# Reading a binder interface on a phage tail terminator

The target is a tail terminator protein from an unclassified member of the Caudoviricetes.

Target sequence: MGMYTEFFFRAELKEDAPTEIVNFLNQWFNGEHVQLQIPDHEFFTKDRWEALLAGGSAYFPGVPRSSFQKEYRTWEIGIHSNLKNYGQEIDYFLDWIEPYVRGYKGKFLGYSLYEESEQPHLYWKRT

Starting binder, a minibinder of 65 residues: MLSRRELKREVRRASRRFLRAVDRVDEEGYERGGASEASEADRRELQSLLIEVSRAKRAYRRARR

The two are predicted to dock like this:
Amino acid sequence: MGMYTEFFFRAELKEDAPTEIVNFLNQWFNGEHVQLQIPDHEFFTKDRWEALLAGGSAYFPGVPRSSFQKEYRTWEIGIHSNLKNYGQEIDYFLDWIEPYVRGYKGKFLGYSLYEESEQPHLYWKRT
Amino acid sequence: MLSRRELKREVRRASRRFLRAVDRVDEEGYERGGASEASEADRRELQSLLIEVSRAKRAYRRARR
Repeated sequence: MGMYTEFFFRAELKEDAPTEIVNFLNQWFNGEHVQLQIPDHEFFTKDRWEALLAGGSAYFPGVPRSSFQKEYRTWEIGIHSNLKNYGQEIDYFLDWIEPYVRGYKGKFLGYSLYEESEQPHLYWKRT
Repeated sequence: MLSRRELKREVRRASRRFLRAVDRVDEEGYERGGASEASEADRRELQSLLIEVSRAKRAYRRARR
């Protein structure tokens, strides 16, 4: 069956998130054709970093798979993917994105659920 | 023994319950200023609900169709 990990993530970006981060997320999530500079972070050195957004969940009908869109004045990230997390891509993504995430220390950010485990991993904002 | 359709429905119901709890915990956390101070019960609730989702998904996968 599978060695896949379900990844769920919801966050709003801080209002002062750098424009280059917003532009890169827009290009990555929404498939824009112009390639921007890939951010200088260890997450982007992982061979499978793009797979973080791979697939969707048939278990959440009507829930968007992955999205990056502006709601009024706030950019919102939604991820619901199913990936092979062998390079710790989820942890590296969270290390990269967290400085730009709006909220307080301890805000719930998401979860991962490995197919061969009954124990989910929950992610909380560290700062 | 539940049918494949019924098992899929159980996954959806468990998932919706989990997502509602996420929304509530998030809203309450903003009111308190930090999940670490008020969130132990919330953390346990979210983990329990997510375990239920996991169990429902595993049952659905075992039914194969």

The structures described here, and every gain, loss or tie in binding, are computational estimates, not laboratory measurements.

## Two helices against F108, Y111 and W124

Trial 1 makes D23H/L46M in the starting design, which is the best design so far. Predicted binding after D23H/L46M is weaker, so the starting design stays in place. D23, on the binder's helix 1, forms a salt bridge with the target's R10, and H23 makes no steady contact with the target. L46, on helix 2, sits against the target's F108 and W124, and M46 touches the same two residues. The likelier source of the loss is therefore position 23, where a negative charge facing an arginine is given up, though the two mutations are not tested apart.

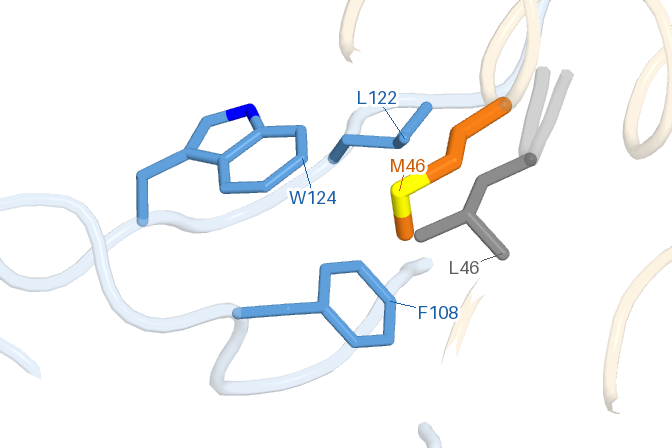
Close-up of L46M, with the old side chain in gray, the new one in orange and the target's F108, L122 and W124 in blue. In every panel, a dashed line is a polar contact in that particular model; the discussion ignores those that don't recur across predictions.

Trial 2 makes V25S/L50E in the same starting design. V25S/L50E likely makes the binder a much looser binder than the best design so far, and it is not kept. L50 lies on helix 2 against the target's Y111, P120 and L122, a largely greasy patch. E50 still reaches all three, but it probably pays a price for placing a charge against them. Nearby on helix 2, I51 loses its contact with P120, and R58 loses its hydrogen bond to the backbone of E115. On helix 1, V25 has only slight contact with the target's Y104, whereas S25 hydrogen-bonds to Y104 through its own backbone. That new bond does not rescue the pair.

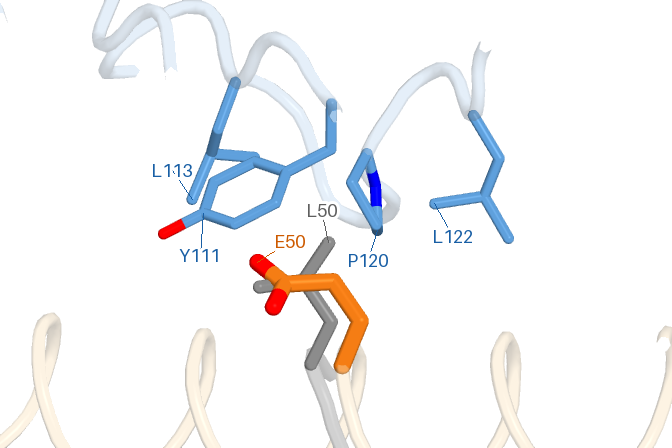
Close-up of L50E, with the target's Y111, L113, P120 and L122.

Trial 3 makes G34V/K57D, again in the starting design. With G34V/K57D, predicted binding weakens, and the starting design remains the best so far. K57, on helix 2, forms a salt bridge with the target's E6 and rests against Y59. D57 keeps the Y59 contact but loses the salt bridge, as expected when a positive charge facing a glutamate becomes a negative one. G34, in the loop between the helices, is only marginally in contact with Y104, and V34 adds little more than a slight touch on K105. Elsewhere Q47 gains P120 and R58 bonds to the backbone of S117, while S54 loses L113 and R61 loses its packing against E115. The reversed charge at position 57 is a plausible cause, but G34V came with it.

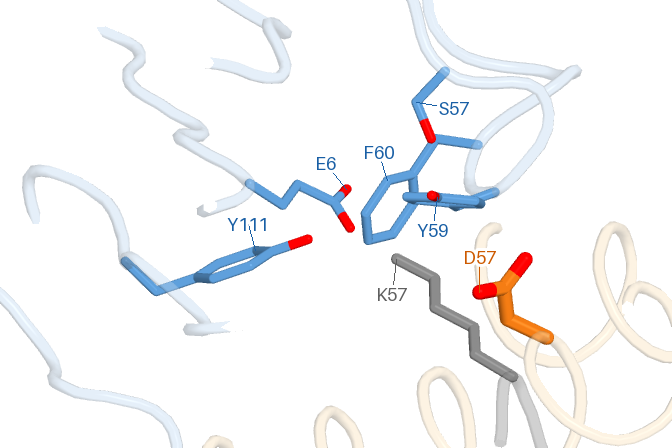
Close-up of K57D, with the target's E6, S57, Y59, F60 and Y111.

## From F8 to the loop at G106

Trial 4 makes L19F/S39L in the starting design. In the L19F/S39L variant, the binder's predicted hold on the target is stronger, so F19 and L39 both carry forward. L19 sits on helix 1 against the target's F8, and F19 keeps that partner while offering a larger, aromatic surface. S39, near the start of helix 2, has no steady contact with the target, whereas L39 reaches G106. R58, farther along helix 2, also gains a contact with E118. Extra nonpolar surface at both positions may explain the gain, but the trial cannot say how much each one contributes.

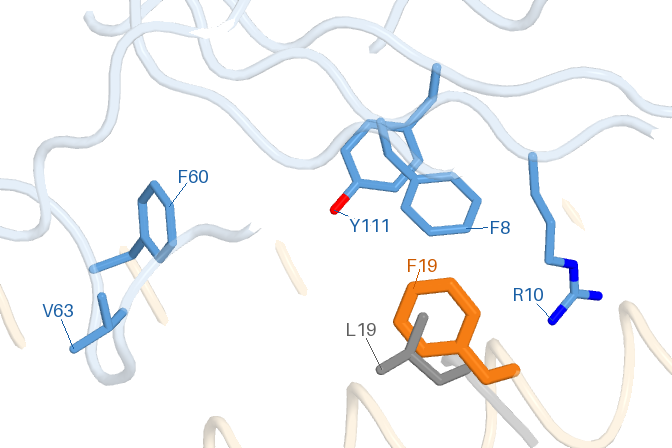
Close-up of L19F, with the target's F8, R10, F60, V63 and Y111.

Trial 5 makes K8E/L39Y in this new best design. The K8E/L39Y variant is logged as a binder likely on par with the best design so far, so K8 and L39 stay. At position 39, tyrosine holds on to G106, adds Y104 and hydrogen-bonds to the backbone of G106. At position 8, on helix 1, lysine and glutamate both touch the target's P61. D26 gains a hydrogen bond to Y104 and Y60 gains F60, while L46 loses F108. The contacts added by Y39 do not turn into a predicted gain; the lost contact at L46 may offset them.

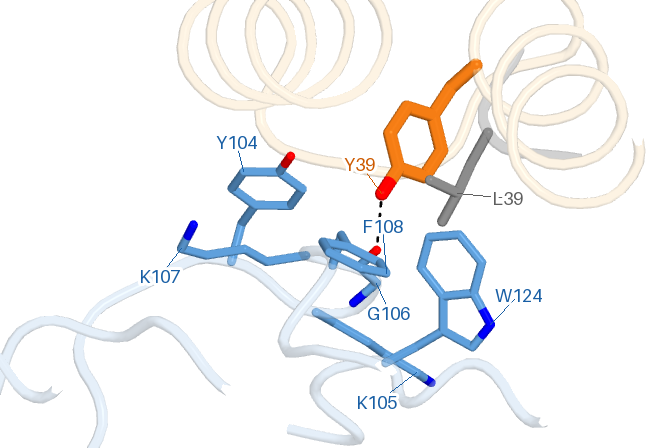
Close-up of L39Y, with the target's Y104, K105, G106, K107, F108 and W124.

## The 102–107 loop and the E116–E118 edge

Trial 6 makes Y30M/R58L in the best design so far. Predicted binding after Y30M/R58L is stronger, and both mutations carry forward. Y30 lies toward the end of helix 1, against the target's G103, Y104 and K107. M30 keeps those contacts and adds R102. On helix 2, R58 hydrogen-bonds to the backbone of E115 and touches E118; L58 loses the hydrogen bond but contacts both E116 and E118. S54 and R55 gain contact with E118 as well. The wider set of contacts fits the improvement, though neither mutation can be given the credit alone, and it is not obvious from charge why leucine should do well beside two glutamates.

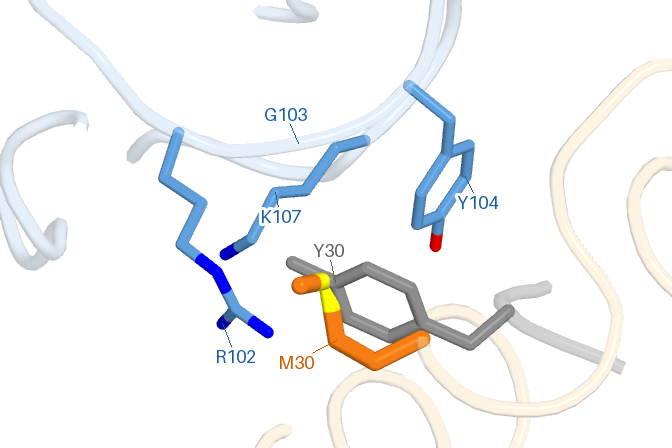
Close-up of Y30M, with the target's R102, G103, Y104 and K107.

## The nonpolar middle of the interface

Trial 7 makes F18V/L50F in the best design so far. F18V/L50F likely makes the binder a looser binder than that design, so F18 and L50 are retained. F18, on helix 1, rests against the target's F108 and Y111, while V18 makes no steady contact with the target. At position 50 on helix 2, phenylalanine keeps Y111 and L122, gains F108 and gives up P120. M30 also loses R102 and G103. Valine is much smaller than phenylalanine, so lost reach at position 18 is a reasonable explanation, but L50F may share the blame.

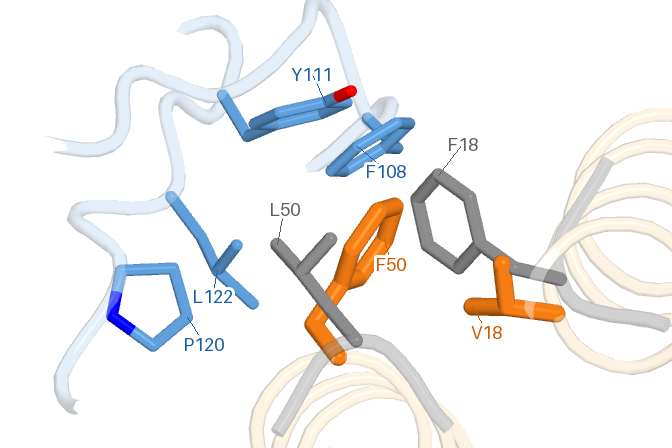
Close-up of F18V and L50F, with the target's F108, Y111, P120 and L122.

Trial 8 makes V22L/I51W in the best design so far. With V22L/I51W, predicted binding holds steady, and V22 and I51 stay. On helix 1, V22 touches F108, while the longer L22 touches F8 and R10 as well. On helix 2, I51 rests against P120, and W51 covers both P120 and Q119. S54 gains P120 too. Both side chains are larger and make more contacts, yet the prediction does not improve, and the contacts do not show why.

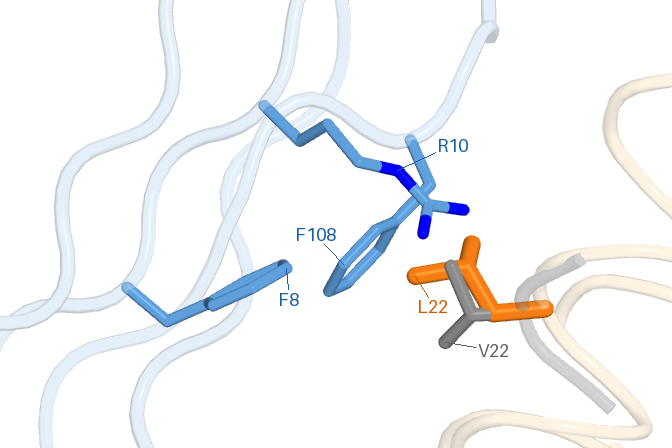
Close-up of V22L, with the target's F8, R10 and F108.

Trial 9 makes M30E/L50M in the best design so far. In the M30E/L50M variant, the binder's predicted hold on the target is unchanged, so the existing residues stay. M30 spreads over R102, G103, Y104 and K107; E30 keeps Y104 and forms a salt bridge with K107. At position 50, methionine touches the same Y111, P120 and L122 as leucine, although neighboring Q47 loses L122. The new charge pair at position 30 may make up for the nonpolar contacts lost there.

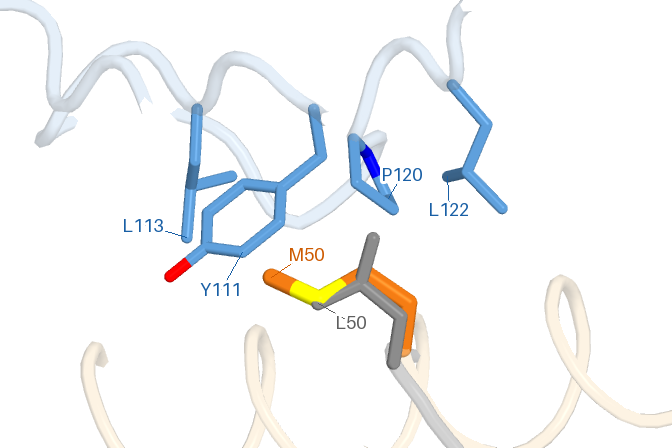
Close-up of L50M, with the target's Y111, L113, P120 and L122.

## Around G106 and W124

Trial 10 makes S3T/D26T/R43Q in the best design so far. This variant is logged as a binder likely tighter than the best design so far, and all three mutations carry forward. R43, on helix 2, rests against the target's W124. Q43 keeps that contact and its side chain adds a hydrogen bond to the backbone of G106. D26, on helix 1, gives up a salt bridge with K107, and T26 has only slight contact with Y104 and K107. Position 3 makes no steady contact with the target before or after. S54 also gains P120. The added hydrogen bond at position 43 is the clearest favorable change, but the three mutations are never separated.

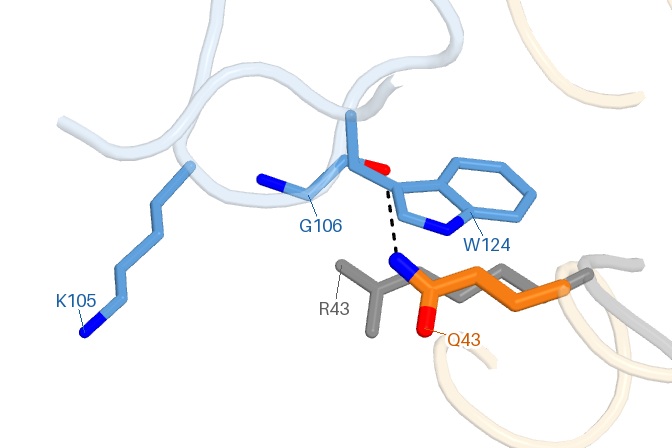
Close-up of R43Q, with the target's K105, G106 and W124.

## Helix 2 beside L113, E118 and P120

Trial 11 makes S15T/S54A in the best design so far. Predicted binding after S15T/S54A is the same, so S15 and S54 stay. S54 sits on helix 2 against the target's L113, E118 and P120, and A54 touches all three as well. Position 15, on helix 1, has no steady contact with the target in either form. The serine hydroxyl probably contributes little here, since its removal leaves the contacts intact.

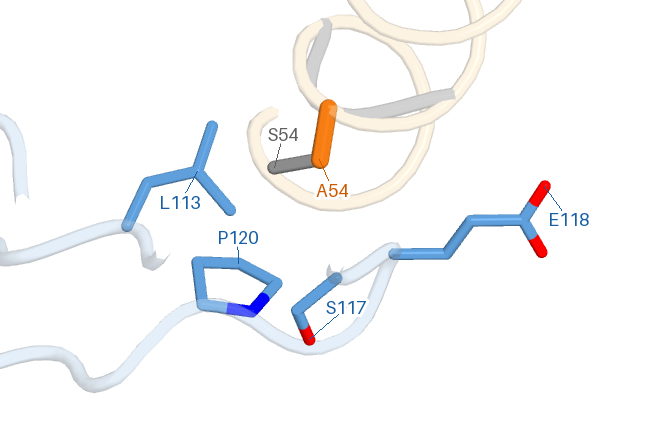
Close-up of S54A, with the target's L113, S117, E118 and P120.

Trial 12 makes M30D/S54A in the best design so far. M30D/S54A likely makes the binder neither tighter nor looser than that design, and it is not carried forward. M30 now rests against R102, G103 and Y104; D30 exchanges all three for a salt bridge with K107. A54 again keeps the contacts of S54. F19 gains Y111, while K57 loses a hydrogen bond to Y111. One charge pair may roughly balance the lost nonpolar contact at position 30.

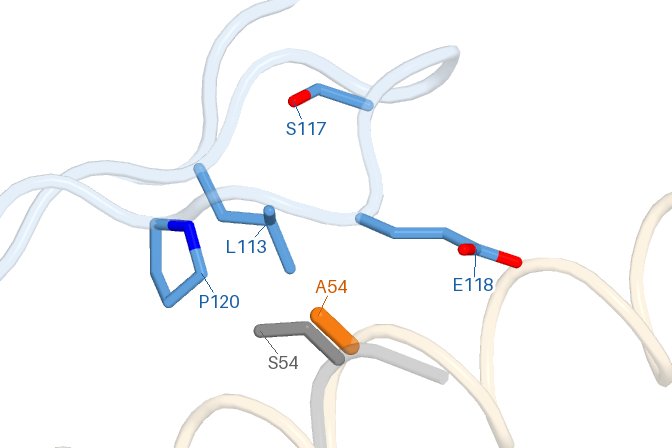
Close-up of S54A in the variant that also carries M30D, with the target's L113, S117, E118 and P120.

Trial 13 makes K8L/L50M/S54A in the best design so far. With K8L/L50M/S54A, predicted binding holds steady, and the best design is unchanged. K8 has no steady contact with the target at this stage, whereas L8 touches Y59. V11 also reaches Y59, and R12 gains F60 and a hydrogen bond to the backbone of Y59. M50 and A54 keep the contacts of the residues they replace. Against these gains, Q47 loses L122 and R55 loses its salt bridge with E118, so gains at one end may be offset by losses at the other.

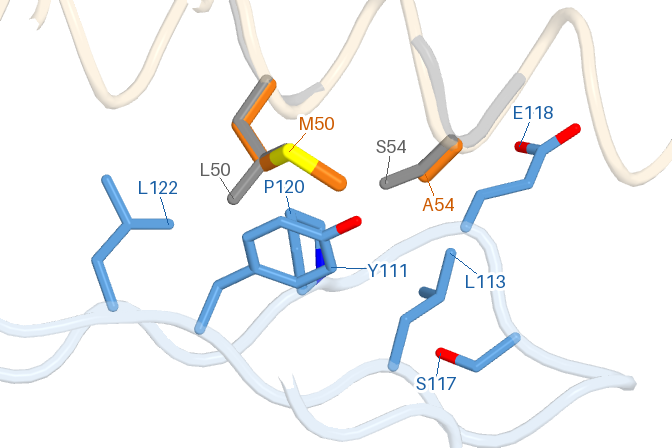
Close-up of L50M and S54A, with the target's Y111, L113, S117, E118, P120 and L122.

Trial 14 makes E40L/S54A in the best design so far. In the E40L/S54A variant, the binder's predicted hold on the target is unchanged, so E40 and S54 stay. Position 40, near the start of helix 2, has no steady contact with the target as glutamate or as leucine. A54 once more meets L113, E118 and P120. With the listed contacts intact, a tie is unsurprising.

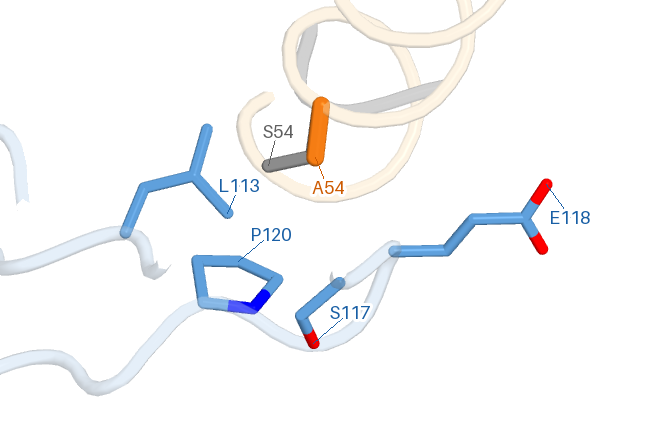
Close-up of S54A in the variant that also carries E40L, with the target's L113, S117, E118 and P120.

## Position 50 with its helix 1 neighbors

Trial 15 makes M30D/L50M in the best design so far. The variant is logged as a binder likely on par with the best design so far, and neither mutation carries forward. D30 again replaces contacts with R102, G103 and Y104 by a salt bridge with K107. M50 keeps Y111, P120 and L122, while Q47 loses L122. Methionine is nonpolar and flexible, which may let it stand in for leucine.

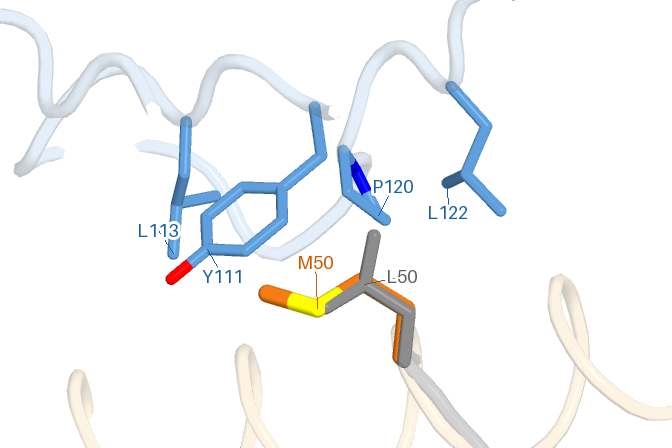
Close-up of L50M in the variant that also carries M30D, with the target's Y111, L113, P120 and L122.

Trial 16 makes V25A/L50M in the best design so far. Predicted binding after V25A/L50M is the same, so V25 and L50 stay. V25 only grazes Y104, whereas the backbone of A25 hydrogen-bonds to it. M50 preserves the three contacts of L50, and Q47 again loses L122. The small gain and small loss in contacts may cancel.

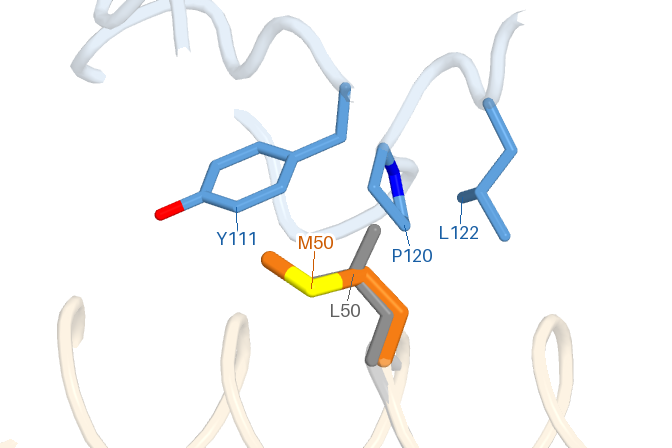
Close-up of L50M in the variant that also carries V25A, with the target's Y111, P120 and L122.

## The G106 contact and the F108–Y111 surface

Trial 17 makes G29V/L39N in the best design so far. G29V/L39N likely makes the binder a much looser binder than that design, so G29 and L39 stay. L39 rests against G106, but N39 has no steady contact with the target. On helix 1, G29 has slight contact with Y104 and V29 has none that is steady. The disturbance spreads: D23 loses its salt bridge with R10, and M30 loses R102 and G103, while K57 gains F60. Losing the nonpolar side chain at position 39 may contribute, but G29V could matter just as much.

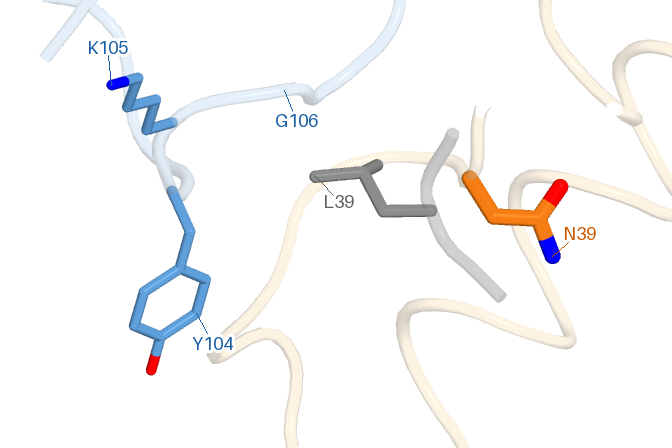
Close-up of L39N, with the target's Y104, K105 and G106.

Trial 18 makes F18M/L46F in the best design so far. With F18M/L46F, predicted binding weakens, and neither mutation is kept. F18 touches F108 and Y111; M18 keeps only Y111. At position 46, phenylalanine keeps F108 and gains Y111 and L122, but loses W124. F19 gains H80, V22 gains F8 and V25 gains F108, while M30 loses R102, G103 and Y104. New contacts thus do not make up for the change, perhaps because the aromatic side chain at position 18 is missing.

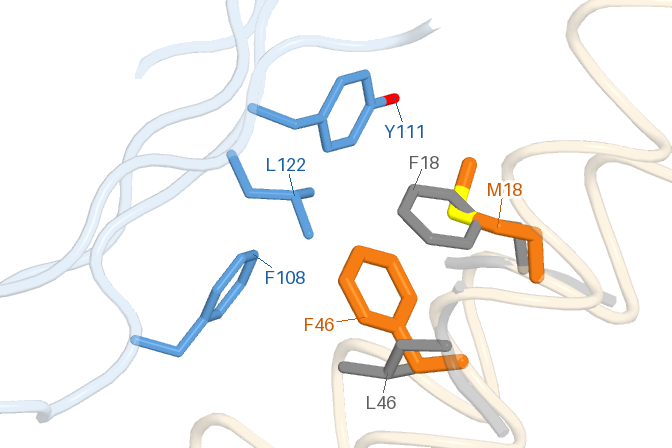
Close-up of F18M and L46F, with the old binder laid onto the new pose and the target's F108, Y111 and L122.

## The resulting design

The overall best is the design left by Trial 10. It differs from the start by S3T, L19F, D26T, Y30M, S39L, R43Q and R58L, and is predicted to bind far better than the starting design.

Final binder sequence: MLTRRELKREVRRASRRFFRAVDRVTEEGMERGGASEALEADQRELQSLLIEVSRAKLAYRRARR

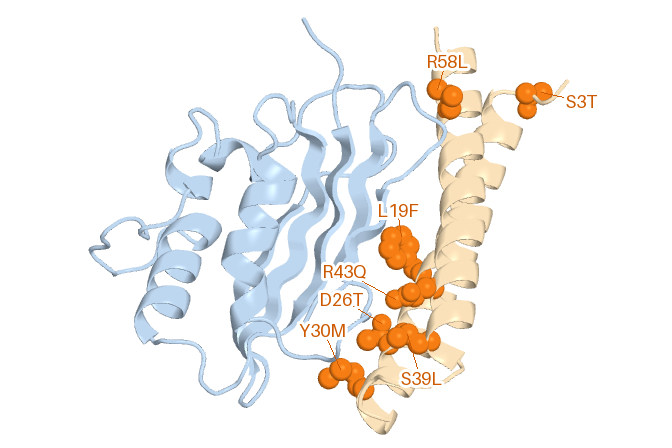
The whole final complex, with the target in pale blue, the binder in pale orange and the side chains that differ from the start shown as orange spheres.

## What this target wants from a binder

The predictions favor a nonpolar center framed by well-matched charges. On helix 1, position 18 favors phenylalanine against F108 and Y111: both variants with a smaller or nonaromatic side chain there are weaker, though each carries a second mutation. Phenylalanine at 19, against F8, belongs to an improving pair. On helix 2, position 50 wants a nonpolar side chain against Y111, P120 and L122. Methionine ties in every trial, while the variants with glutamate and phenylalanine lose, glutamate by far the more. Leucine at 46, between F108 and W124, is the safest choice seen, since both variants that replace it are weaker, again in company.

Around this center, the predictions favor an acid at 23 to meet R10 and a lysine at 57 to meet E6. Near the 102–107 loop, methionine at 30 sits in an improved design, but aspartate or glutamate ties by pairing with K107. A salt bridge to K107 is not essential, since the improving trio in Trial 10 gives one up at position 26. Leucine at 39 and glutamine at 43 suit the region around G106, with tyrosine at 39 an apparent equal and asparagine a risk. Serine and alanine are interchangeable at 54.

The things to avoid are a charge buried against the nonpolar patch at 50, a reversed charge at 57 and a shortened side chain at 18. Counting contacts is a poor guide by itself: larger side chains at 22 and 51 add several with no predicted gain.